# Side-chain recognition between an antibody Fv and a GbsR/MarR family regulator

The target was a GbsR/MarR family transcriptional regulator from Reinekea sp.

Target sequence: MEVNEAETRFIELMGVVSQRNGSPRIYGRIFGLLILTGSSMSLQDITSVLKISKASASTNTRLLSNQGVIRLTTLPGERQDYYELVPNPLIKMTEKASLEMSDIAGQVREAKSYFQEEQADVIHRLAQLESFYTISANVLADISSKLDKLN

Starting Fv, with VH and VL each numbered sequentially: VH: QVQLVQSGAEVKETGESLNISCKVSGNSLSGTYISWVRQMPGNGLEWMGRIHLLILKTNYRPSFQGHVTISADKSTSTAYLQWRSLKASDTAMYYCARGKHIISEKLGSFIITDIWGQGTMVTVSS VL: EIVMTQSPLTLPVTPGAPASISCRSSQSLLFKDGNNYLDWYLQKPGQSPQLLIYLASNRFSGVPDRFSGSGSGTDFTLKISRVEAEDVGVYYCMQGYSGYDFGQGTRLEIK

Predicted complex (target, then binder):
């Protein structure tokens, strides 16, 4: 199993993009490979093509799955686990981020309710934090909606 | 508009080598397999193996493992079925067929074999 | 690996009459995703096979609605509600559960 030079350049680009975003390089390389193949791949397939350890493949497929961009699947007649992109992975990732921001906003709101009026400066700073997360969640929801409307 | 066009009929002798081709046009390499299917004279269909066109991963029916080689050239989008030494029992019609990997929320993940080549008749005389 | 048994092997039909073809697998084709990995193909005289039904019951694009598939597990049926002259050929079931195995074929004939 192998990929050509252009495919390798894309996979390595996705690795660099992942590093810039604070995720491991191998995380990005696996994501790029699954974008290219359009198929389910086992850990053995991934390790063979990317020339990485099974431990690295397992760790980074778990990270990708936790972000909601890939899913674990099993195929009939196969004993090993397979990994594939979810449908519309960028939309799914954006929706997940929006929900996380909304949840944080709710937690800040609850924490704010425990402070007394005498602590008006603390209440004000917590209100600003709550507003940041609320606005962020709404913007991400709008981004997800705009991505869904693209061709 | 996706088409599978196979190489022409072959008349060979026992022990000769052979390479037949299946060119795919109008198709993305992503999520695409090419299967080879044998149909012996007067008989039904028999799956021989497949290749993923992007990563070149092959899967063979065990009975054909080591007897034939399945390969592909990504630059020309062409799959190949090869024999090093033909047998008289290799006389058959050979089809290539496209498998498309579908990944959906509703039906899940599966392969659909939807487009077939026109067939290549191989005749092997002793 | 999986033996696919079709019946009947030859099916003479009067034009306009219904037809039914049975396919039985040596093991269950129902996977835990809820899908039955059974496809139906038609090979018209002198032509390549063409897909009719995938995953037991889903009609492929462009296939007339007189064709329908049903069944689960080990027993599957292809039905043609009203046979037309263009339906003549050999019908194959194929399992996609573990590798690919075809049934021996059912030759549909007009009488």
């Amino acid at each position: 199993m192998e990929v050509n030079e252009a495919e390798t350049r894309f996979i390595e680009l996705m690795g660099v993009v992942s590093q810039r975003n604070g995720s491991p390089r191998i995380y990005g390389r696996i994501f790029g490979l699954l974008i290219l193949t359009g198929s389910s791949m086992s850990l053995q397939d991934i390790t063979s093509v990317l020339k990485i350890s099974k431990a690295s493949a397992s760790t980074n497929t778990r990270l990708l799955s936790n972000q909601g961009v890939i899913r674990l699947t099993t195929l009939p007649g196969e004993r090993q686990d397979y990994y594939e992109l979810v449908p519309n992975p960028l939309i799914k990732m954006t929706e997940k981020a929006s929900l996380e921001m909304s949840d944080i906003a709710g937690q800040v709101r609850e924490a704010k309710s425990y402070f007394q009026e005498e602590q008006a400066d603390v209440i004000h700073r917590l209100a600003q934090l709550e507003s940041f997360y609320t606005i962020s969640a709404n913007v991400l929801a709008d981004i997800s909606s705009k991505l869904d409307k693209l061709n | 508009q996706v088409q599978l066009v196979q190489s022409g009929a072959e008349v060979k002798e026992t022990g000769e080598s052979l390479n037949i081709s299946c060119k795919v046009s109008g198709n993305s390499l992503s999520g695409t397999y090419i299967s080879w299917v044998r149909q012996m004279p007067g008989n039904g269909l028999e799956w021989m193996g497949r290749i993923h066109l992007l990563i070149l991963k092959t899967n063979y029916r065990p009975s054909f493992q080591g007897h034939v080689t399945i390969s592909a050239d990504k630059s020309t989008s062409t799959a190949y079925l090869q024999w090093r030494s033909l047998k008289a029992s290799d006389t058959a019609m050979y089809y290539c067929a496209r498998g498309k990997h579908i990944i959906s929320e509703k039906l899940g993940s599966f392969i659909i074999t939807d487009i077939w080549g026109q067939g290549t008749m191989v005749t092997v005389s002793s | 690996e999986i033996v696919m048994t079709q019946s009947p092997l030859t099916l003479p039909v009067t034009p306009g009459a219904p037809a039914s073809i049975s396919c039985r697998s040596s093991q269950s084709l129902l996977f835990k995703d809820g899908n039955n990995y059974l496809d139906w193909y038609l090979q018209k005289p002198g032509q390549s096979p063409q897909l009719l039904i995938y995953l037991a019951s889903n009609r492929f694009s462009g296939v007339p609605d007189r064709f329908s598939g049903s069944g689960s597990g080990t027993d599957f049926t292809l039905k043609i509600s009203r046979v037309e002259a263009e339906d003549v050929g050999v019908y194959y079931c194929m399992q996609g559960y573990s590798g690919y195995d075809f049934g021996q074929g059912t030759r549909l004939e007009i009488k």

Binding was never measured; all structures and effects described here came from computational prediction.

## The N-terminal region and the Arg71–Thr74 strand

Round 1 tested VH p.Leu54Phe in CDR-H2, where the leucine lay against target Glu7, Leu36 and Thr37. The variant underperformed the starting design, the initial reference, in silico. Phenylalanine reached the same residues, but its neighbors rearranged: among other shifts, VH Ile55 lost its backbone hydrogen bond to target Glu2. The rigid ring probably fitted this site less well than a branched aliphatic chain.

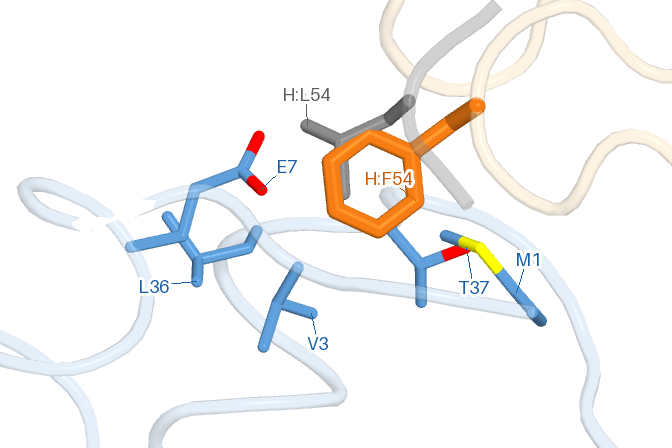
VH p.Leu54Phe near target Glu7, Leu36 and Thr37, with the old side chain gray, the new one orange and target residues blue. The close-ups each come from a single predicted structure, whose polar contacts are dashed; the text counts only contacts that most of the models share.

In round 2, VH p.Gly108Lys replaced a CDR-H3 glycine that only grazed target Arg71. It was predicted to be severely damaging. No reliable binding pose emerged. Lysine may have crowded the loop, brought positive charge too near the arginine, or disallowed a backbone shape accessible to glycine.

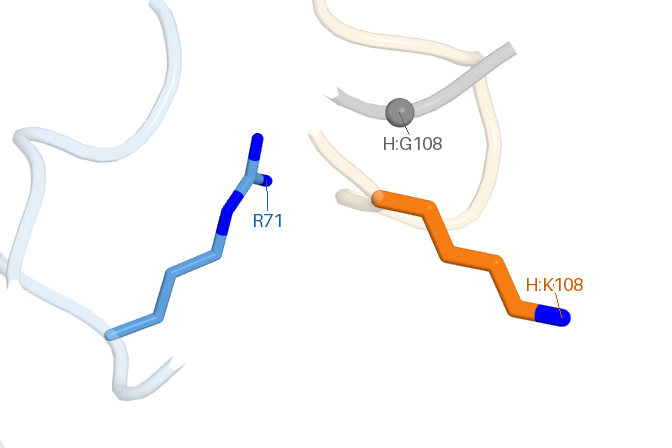
VH p.Gly108Lys beside target Arg71.

Round 3 made VL p.Lys32Asn in CDR-L1, where lysine rested on target Thr74 and hydrogen-bonded to it. The substitution was predicted to be tolerated, with no clear gain, and the reference stayed. The shorter asparagine scarcely reached Thr74, suggesting that the lysine's contact contributed little.

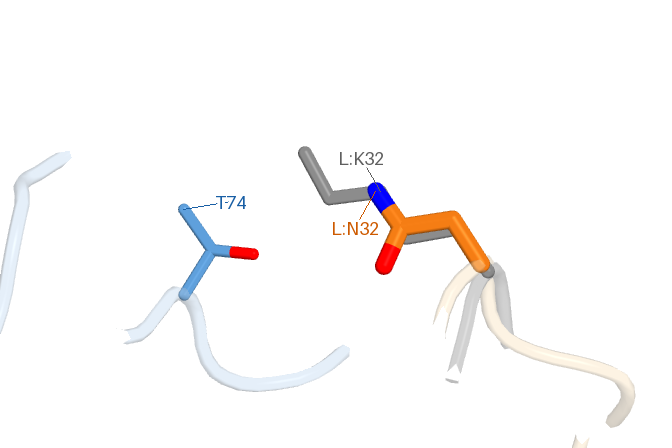
VL p.Lys32Asn beside target Thr74.

VH p.Ser104Arg, in round 4, altered a CDR-H3 residue whose backbone hydrogen-bonded to target Arg71. This variant outperformed the reference in silico and replaced it. Arginine made the same backbone bond and no new steady contact, so the contacts did not explain the gain.

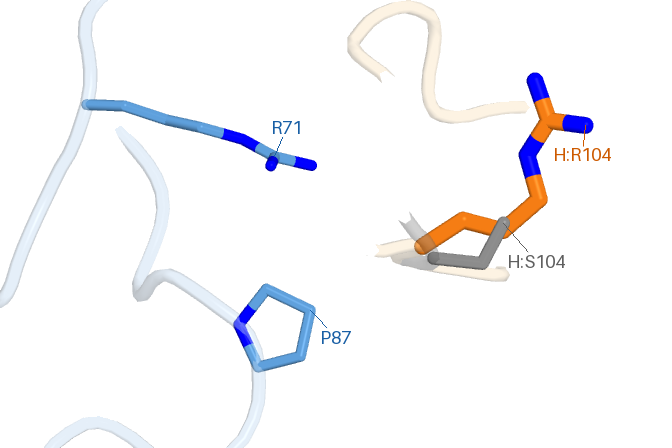
VH p.Ser104Arg near target Arg71 and Pro87.

Round 5 returned to the leucine lying on target Glu7, Leu36 and Thr37 with VH p.Leu54Ser. The result was a much poorer predicted binder. It could not be placed on the target with confidence, probably because small, polar serine left this patch uncovered. Together with round 1, this suggested a need for nonpolar bulk of a particular shape.

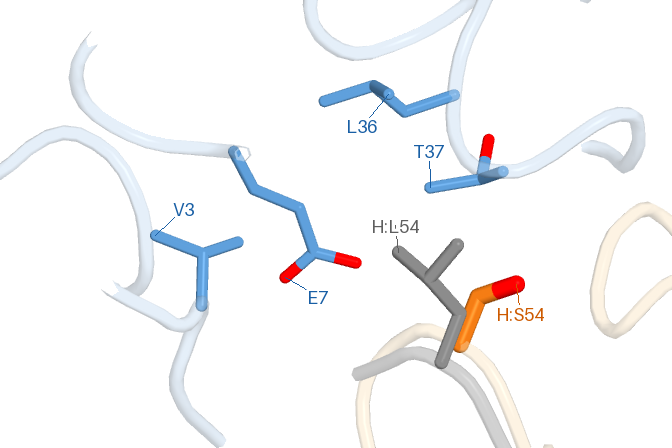
VH p.Leu54Ser near target Val3, Glu7, Leu36 and Thr37.

Round 6 examined VH p.Glu105Trp. This CDR-H3 glutamate formed a salt bridge with target Lys92, leaned on Pro87 and bonded to Arg71 through its backbone. The change was computed to be highly unfavorable. Tryptophan lay against Arg71 and Pro87, but both the salt bridge and the hydrogen bond disappeared. A broad aromatic surface apparently could not replace those polar interactions.

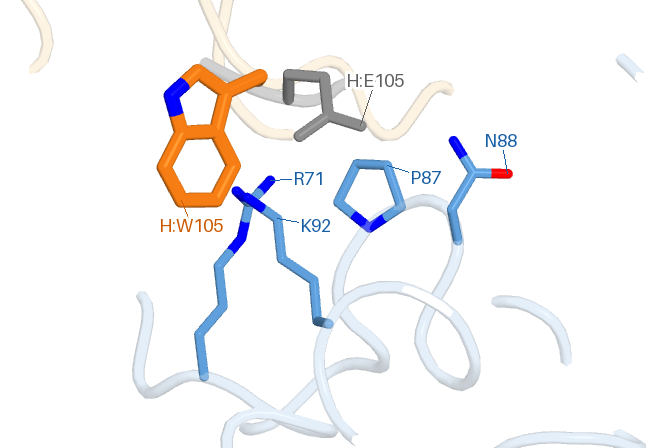
VH p.Glu105Trp among target Arg71, Pro87, Asn88 and Lys92.

## Around target Ser40, Asp45 and Pro87

Round 7 combined VH p.His101Tyr + p.Lys106Arg in CDR-H3. The histidine sat against target Ser39 and Ser40, hydrogen-bonding to the latter, while the lysine only brushed Arg71. The pair was predicted to be advantageous and entered the reference.

Tyr101 kept the histidine's contacts and added a hydrogen bond to target Glu84, plausibly through the longer reach of its hydroxyl. The backbone of Arg106 bonded to target Arg71. Meanwhile, VH Ser30 lost its bond to target Thr37, and VH Ile103 moved off target Glu84. The new bonds may have outweighed these losses, but neither substitution was tested alone, so neither could be given the credit.

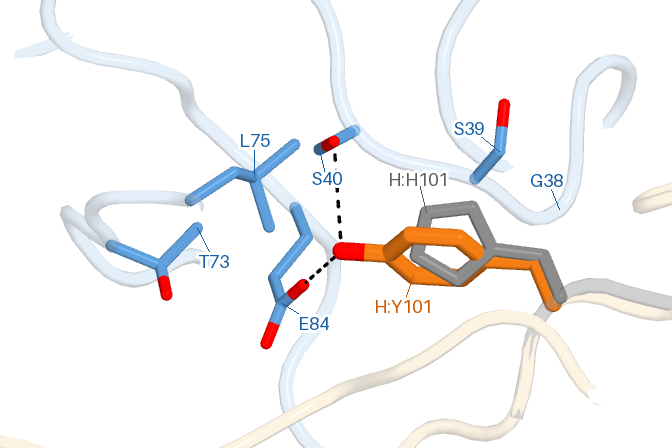
VH p.His101Tyr near target Ser39, Ser40 and Glu84.

Round 8 paired VH p.Lys57Tyr + p.Ile103Trp. The CDR-H2 lysine touched target Met1 and formed a salt bridge with Asp45, and the CDR-H3 isoleucine rested on Pro87. Together the substitutions were expected to hurt badly. The complex had no dependable predicted arrangement. Loss of the charge pair, crowding near Pro87, or both could have been responsible.

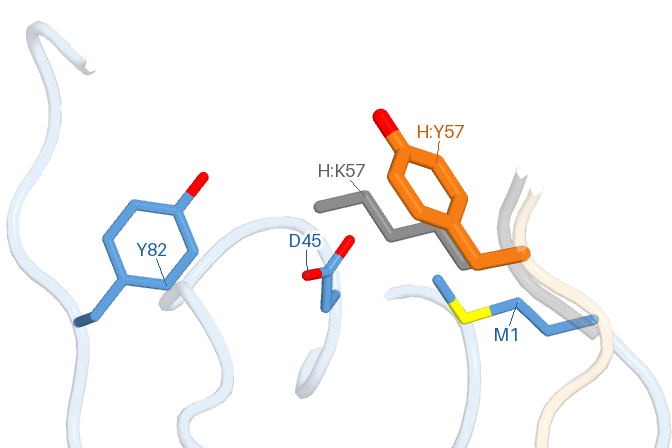
VH p.Lys57Tyr near target Met1, Asp45 and Tyr82.

In round 9, VH p.Gly99Ala added a methyl group at the base of CDR-H3, where glycine had no persistent target contact. The effect was computed to be neutral, and the reference was unchanged. Alanine likewise stayed clear of the target, although framework VH Lys74 gained a contact with target Asn4. The position seemed to have room for a methyl but little use for it.

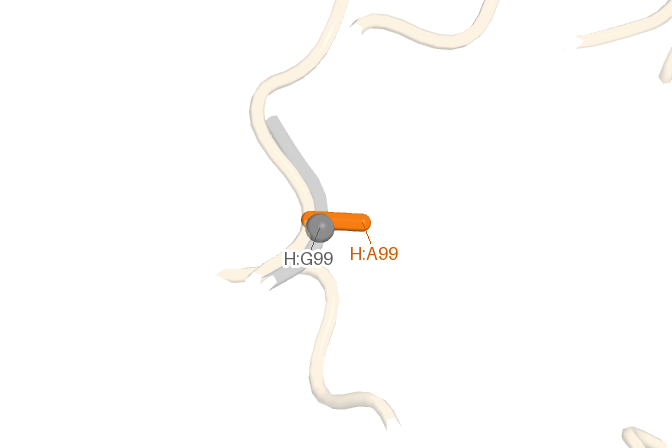
VH p.Gly99Ala, with no target residue close enough to be drawn.

Round 10, VH p.Tyr101Gly, removed the side chain that covered target Ser39 and Ser40 and hydrogen-bonded to Ser40 and Glu84. The variant underperformed drastically in silico. No credible pose was found. Glycine presumably left a gap and loosened the loop, whereas both histidine and tyrosine had supplied a ring able to hydrogen-bond.

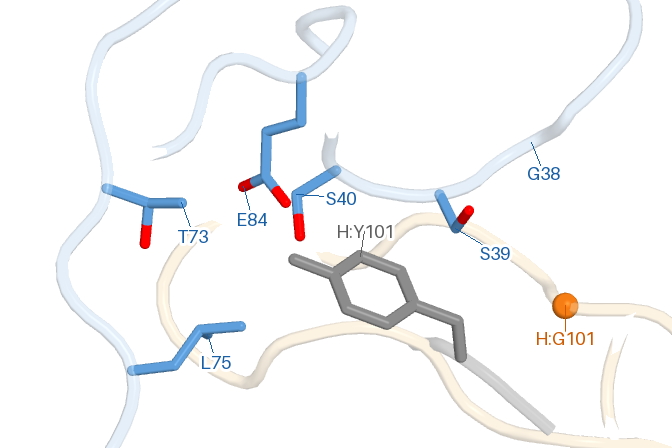
VH p.Tyr101Gly near target Ser39, Ser40 and Glu84.

Round 11 applied VH p.Ile103Tyr to the isoleucine resting on target Pro87. This gave a poorer predicted binder. Tyrosine still met Pro87, and VH Ser30 regained its bond to target Thr37. However, the hydrogen bonds from VH Tyr101 to target Ser40 and from VH Arg104 to target Arg71 were lost, as was the contact of VH Leu54 with target Glu7. The larger ring probably displaced its neighbors, as tryptophan might have done in round 8.

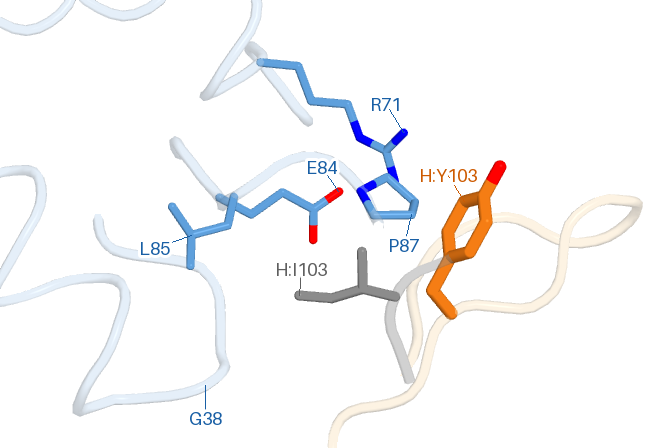
VH p.Ile103Tyr near target Arg71, Glu84 and Pro87.

VH p.Arg104Trp followed in round 12, at a residue engaging target Arg71 through its backbone. It was computed to be unfavorable. Tryptophan merely skimmed Arg71 and Pro87, and the backbone bonds to Arg71 from VH positions 104, 105 and 106 vanished, along with the contact from VH Leu107. VH Ser109 bonded to Arg71 instead, and VH Ile103 met target Glu84. Since serine and arginine had both supported the backbone bond, the bulky indole likely distorted the loop.

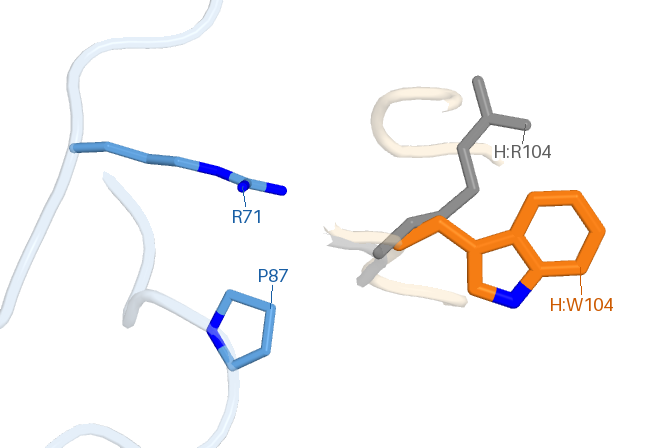
VH p.Arg104Trp near target Arg71 and Pro87.

## The surfaces facing CDR-H2 and CDR-L3

Round 13 introduced VH p.Lys57Phe, replacing the lysine that touched target Met1 and paired with Asp45. The prediction was strongly unfavorable. Phenylalanine hardly reached Met1, the salt bridge was gone, and VH Ile55 lost its backbone bond to target Glu2, although VH Ser30 recovered its bond to target Thr37. A nonpolar ring offered the aspartate no partner, which probably accounted for much of the loss.

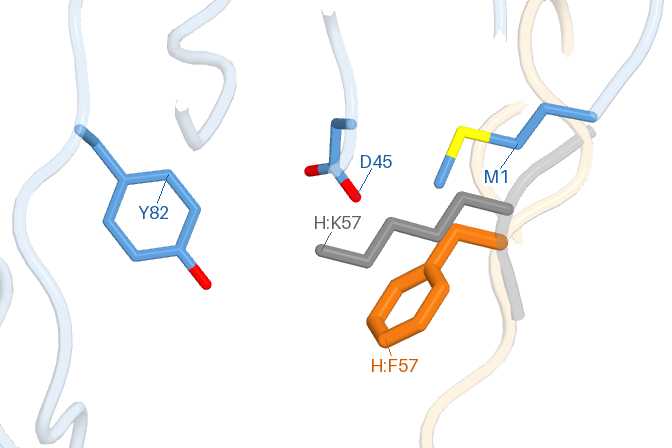
VH p.Lys57Phe near target Met1, Asp45 and Tyr82.

In round 14, VH p.His52Leu replaced a CDR-H2 histidine that lay on target Thr37 and hydrogen-bonded to Ser39. The variant was a better predicted binder and became the reference. Leucine settled against Ser39, while VH Tyr33 of CDR-H1 took over hydrogen bonding to that serine. The exchange may have improved the local fit without leaving the serine's hydroxyl unsatisfied.

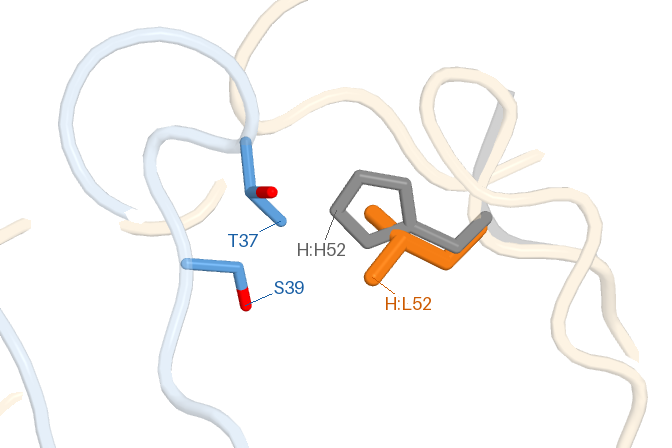
VH p.His52Leu beside target Thr37 and Ser39.

Round 15 tested VL p.Ser98Leu in CDR-L3, where serine had only marginal contact with target Gly77. It was expected neither to help nor to hurt, and was not carried forward. Leucine did lie against Gly77, but a glycine in a loop probably offered too little surface to reward the added bulk.

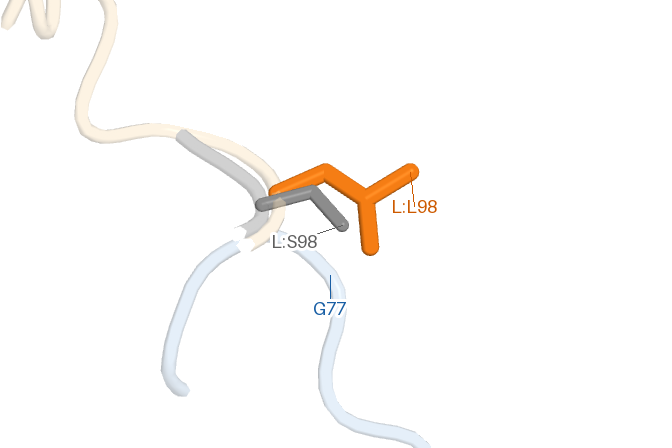
VL p.Ser98Leu beside target Gly77.

Round 16 tried VH p.Lys57Tyr alone, again removing the lysine that contacted target Met1 and Asp45. It underperformed the reference in silico. Tyrosine kept contact with Met1, and VH Ile55 gained one, but the salt bridge was lost. Every variant lacking this lysine had fared worse, pointing to a need for positive charge opposite Asp45. The setback was milder than in round 8, suggesting that VH Trp103 had added harm there, although the reference had since changed.

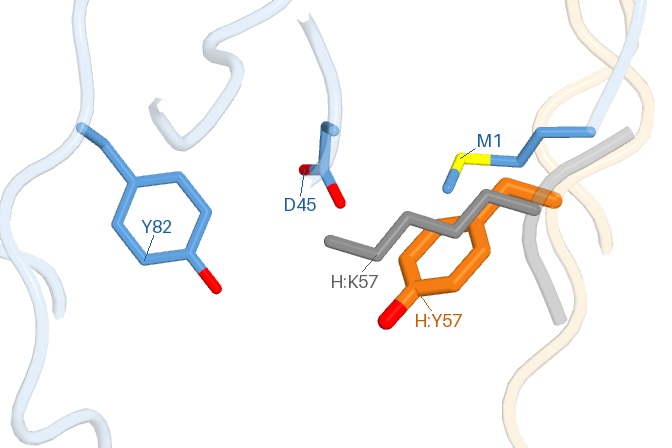
VH p.Lys57Tyr, as a single substitution, near target Met1, Asp45 and Tyr82.

## The assembled interface

The best design was the round 14 reference, carrying VH p.His52Leu + p.His101Tyr + p.Ser104Arg + p.Lys106Arg. It far outperformed the starting Fv in silico, and its interface was predicted with confidence.

Final sequence: VH: QVQLVQSGAEVKETGESLNISCKVSGNSLSGTYISWVRQMPGNGLEWMGRILLLILKTNYRPSFQGHVTISADKSTSTAYLQWRSLKASDTAMYYCARGKYIIRERLGSFIITDIWGQGTMVTVSS VL: EIVMTQSPLTLPVTPGAPASISCRSSQSLLFKDGNNYLDWYLQKPGQSPQLLIYLASNRFSGVPDRFSGSGSGTDFTLKISRVEAEDVGVYYCMQGYSGYDFGQGTRLEIK

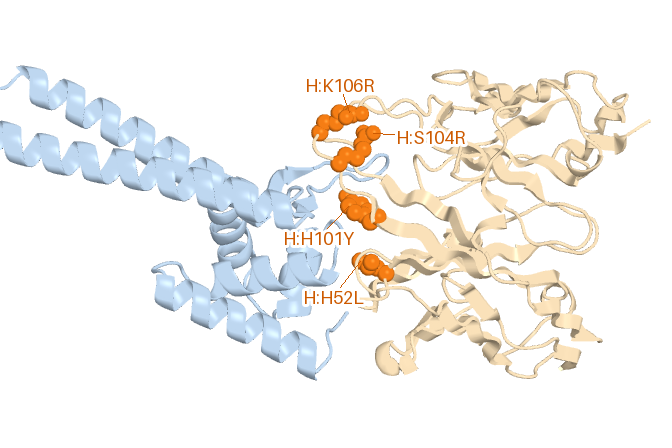
The final complex, with the target pale blue, the Fv pale orange and side chains that differ from the start as orange spheres.

## What the target asked of a binder

The predictions favored complementary charges at VH Lys57, facing target Asp45, and VH Glu105, facing target Lys92. They favored medium-sized aliphatic side chains at VH Leu54, on target Glu7, Leu36 and Thr37, and at VH Ile103, on target Pro87. Around target Ser39, Ser40 and Glu84, they preferred a hydrogen-bonding ring at VH position 101, with VH Leu52 and Tyr33 sharing Ser39.

Target Arg71 was held largely by the backbone of VH residues 104–106. Arginine was the best option tried at 104, while Arg106 was favored only in company with Tyr101. VL Phe31, Tyr37 and Tyr97 covered the target's Thr74–Gly77 loop but went untested, and the changes at nearby VL positions 32 and 98 made little predicted difference.

The predictions argued against stripping the side chains at VH 54 and 101, putting lysine in place of VH Gly108, or forcing large aromatic rings into VH positions 54, 57 and 103–105, where they came at the cost of salt bridges or backbone hydrogen bonds.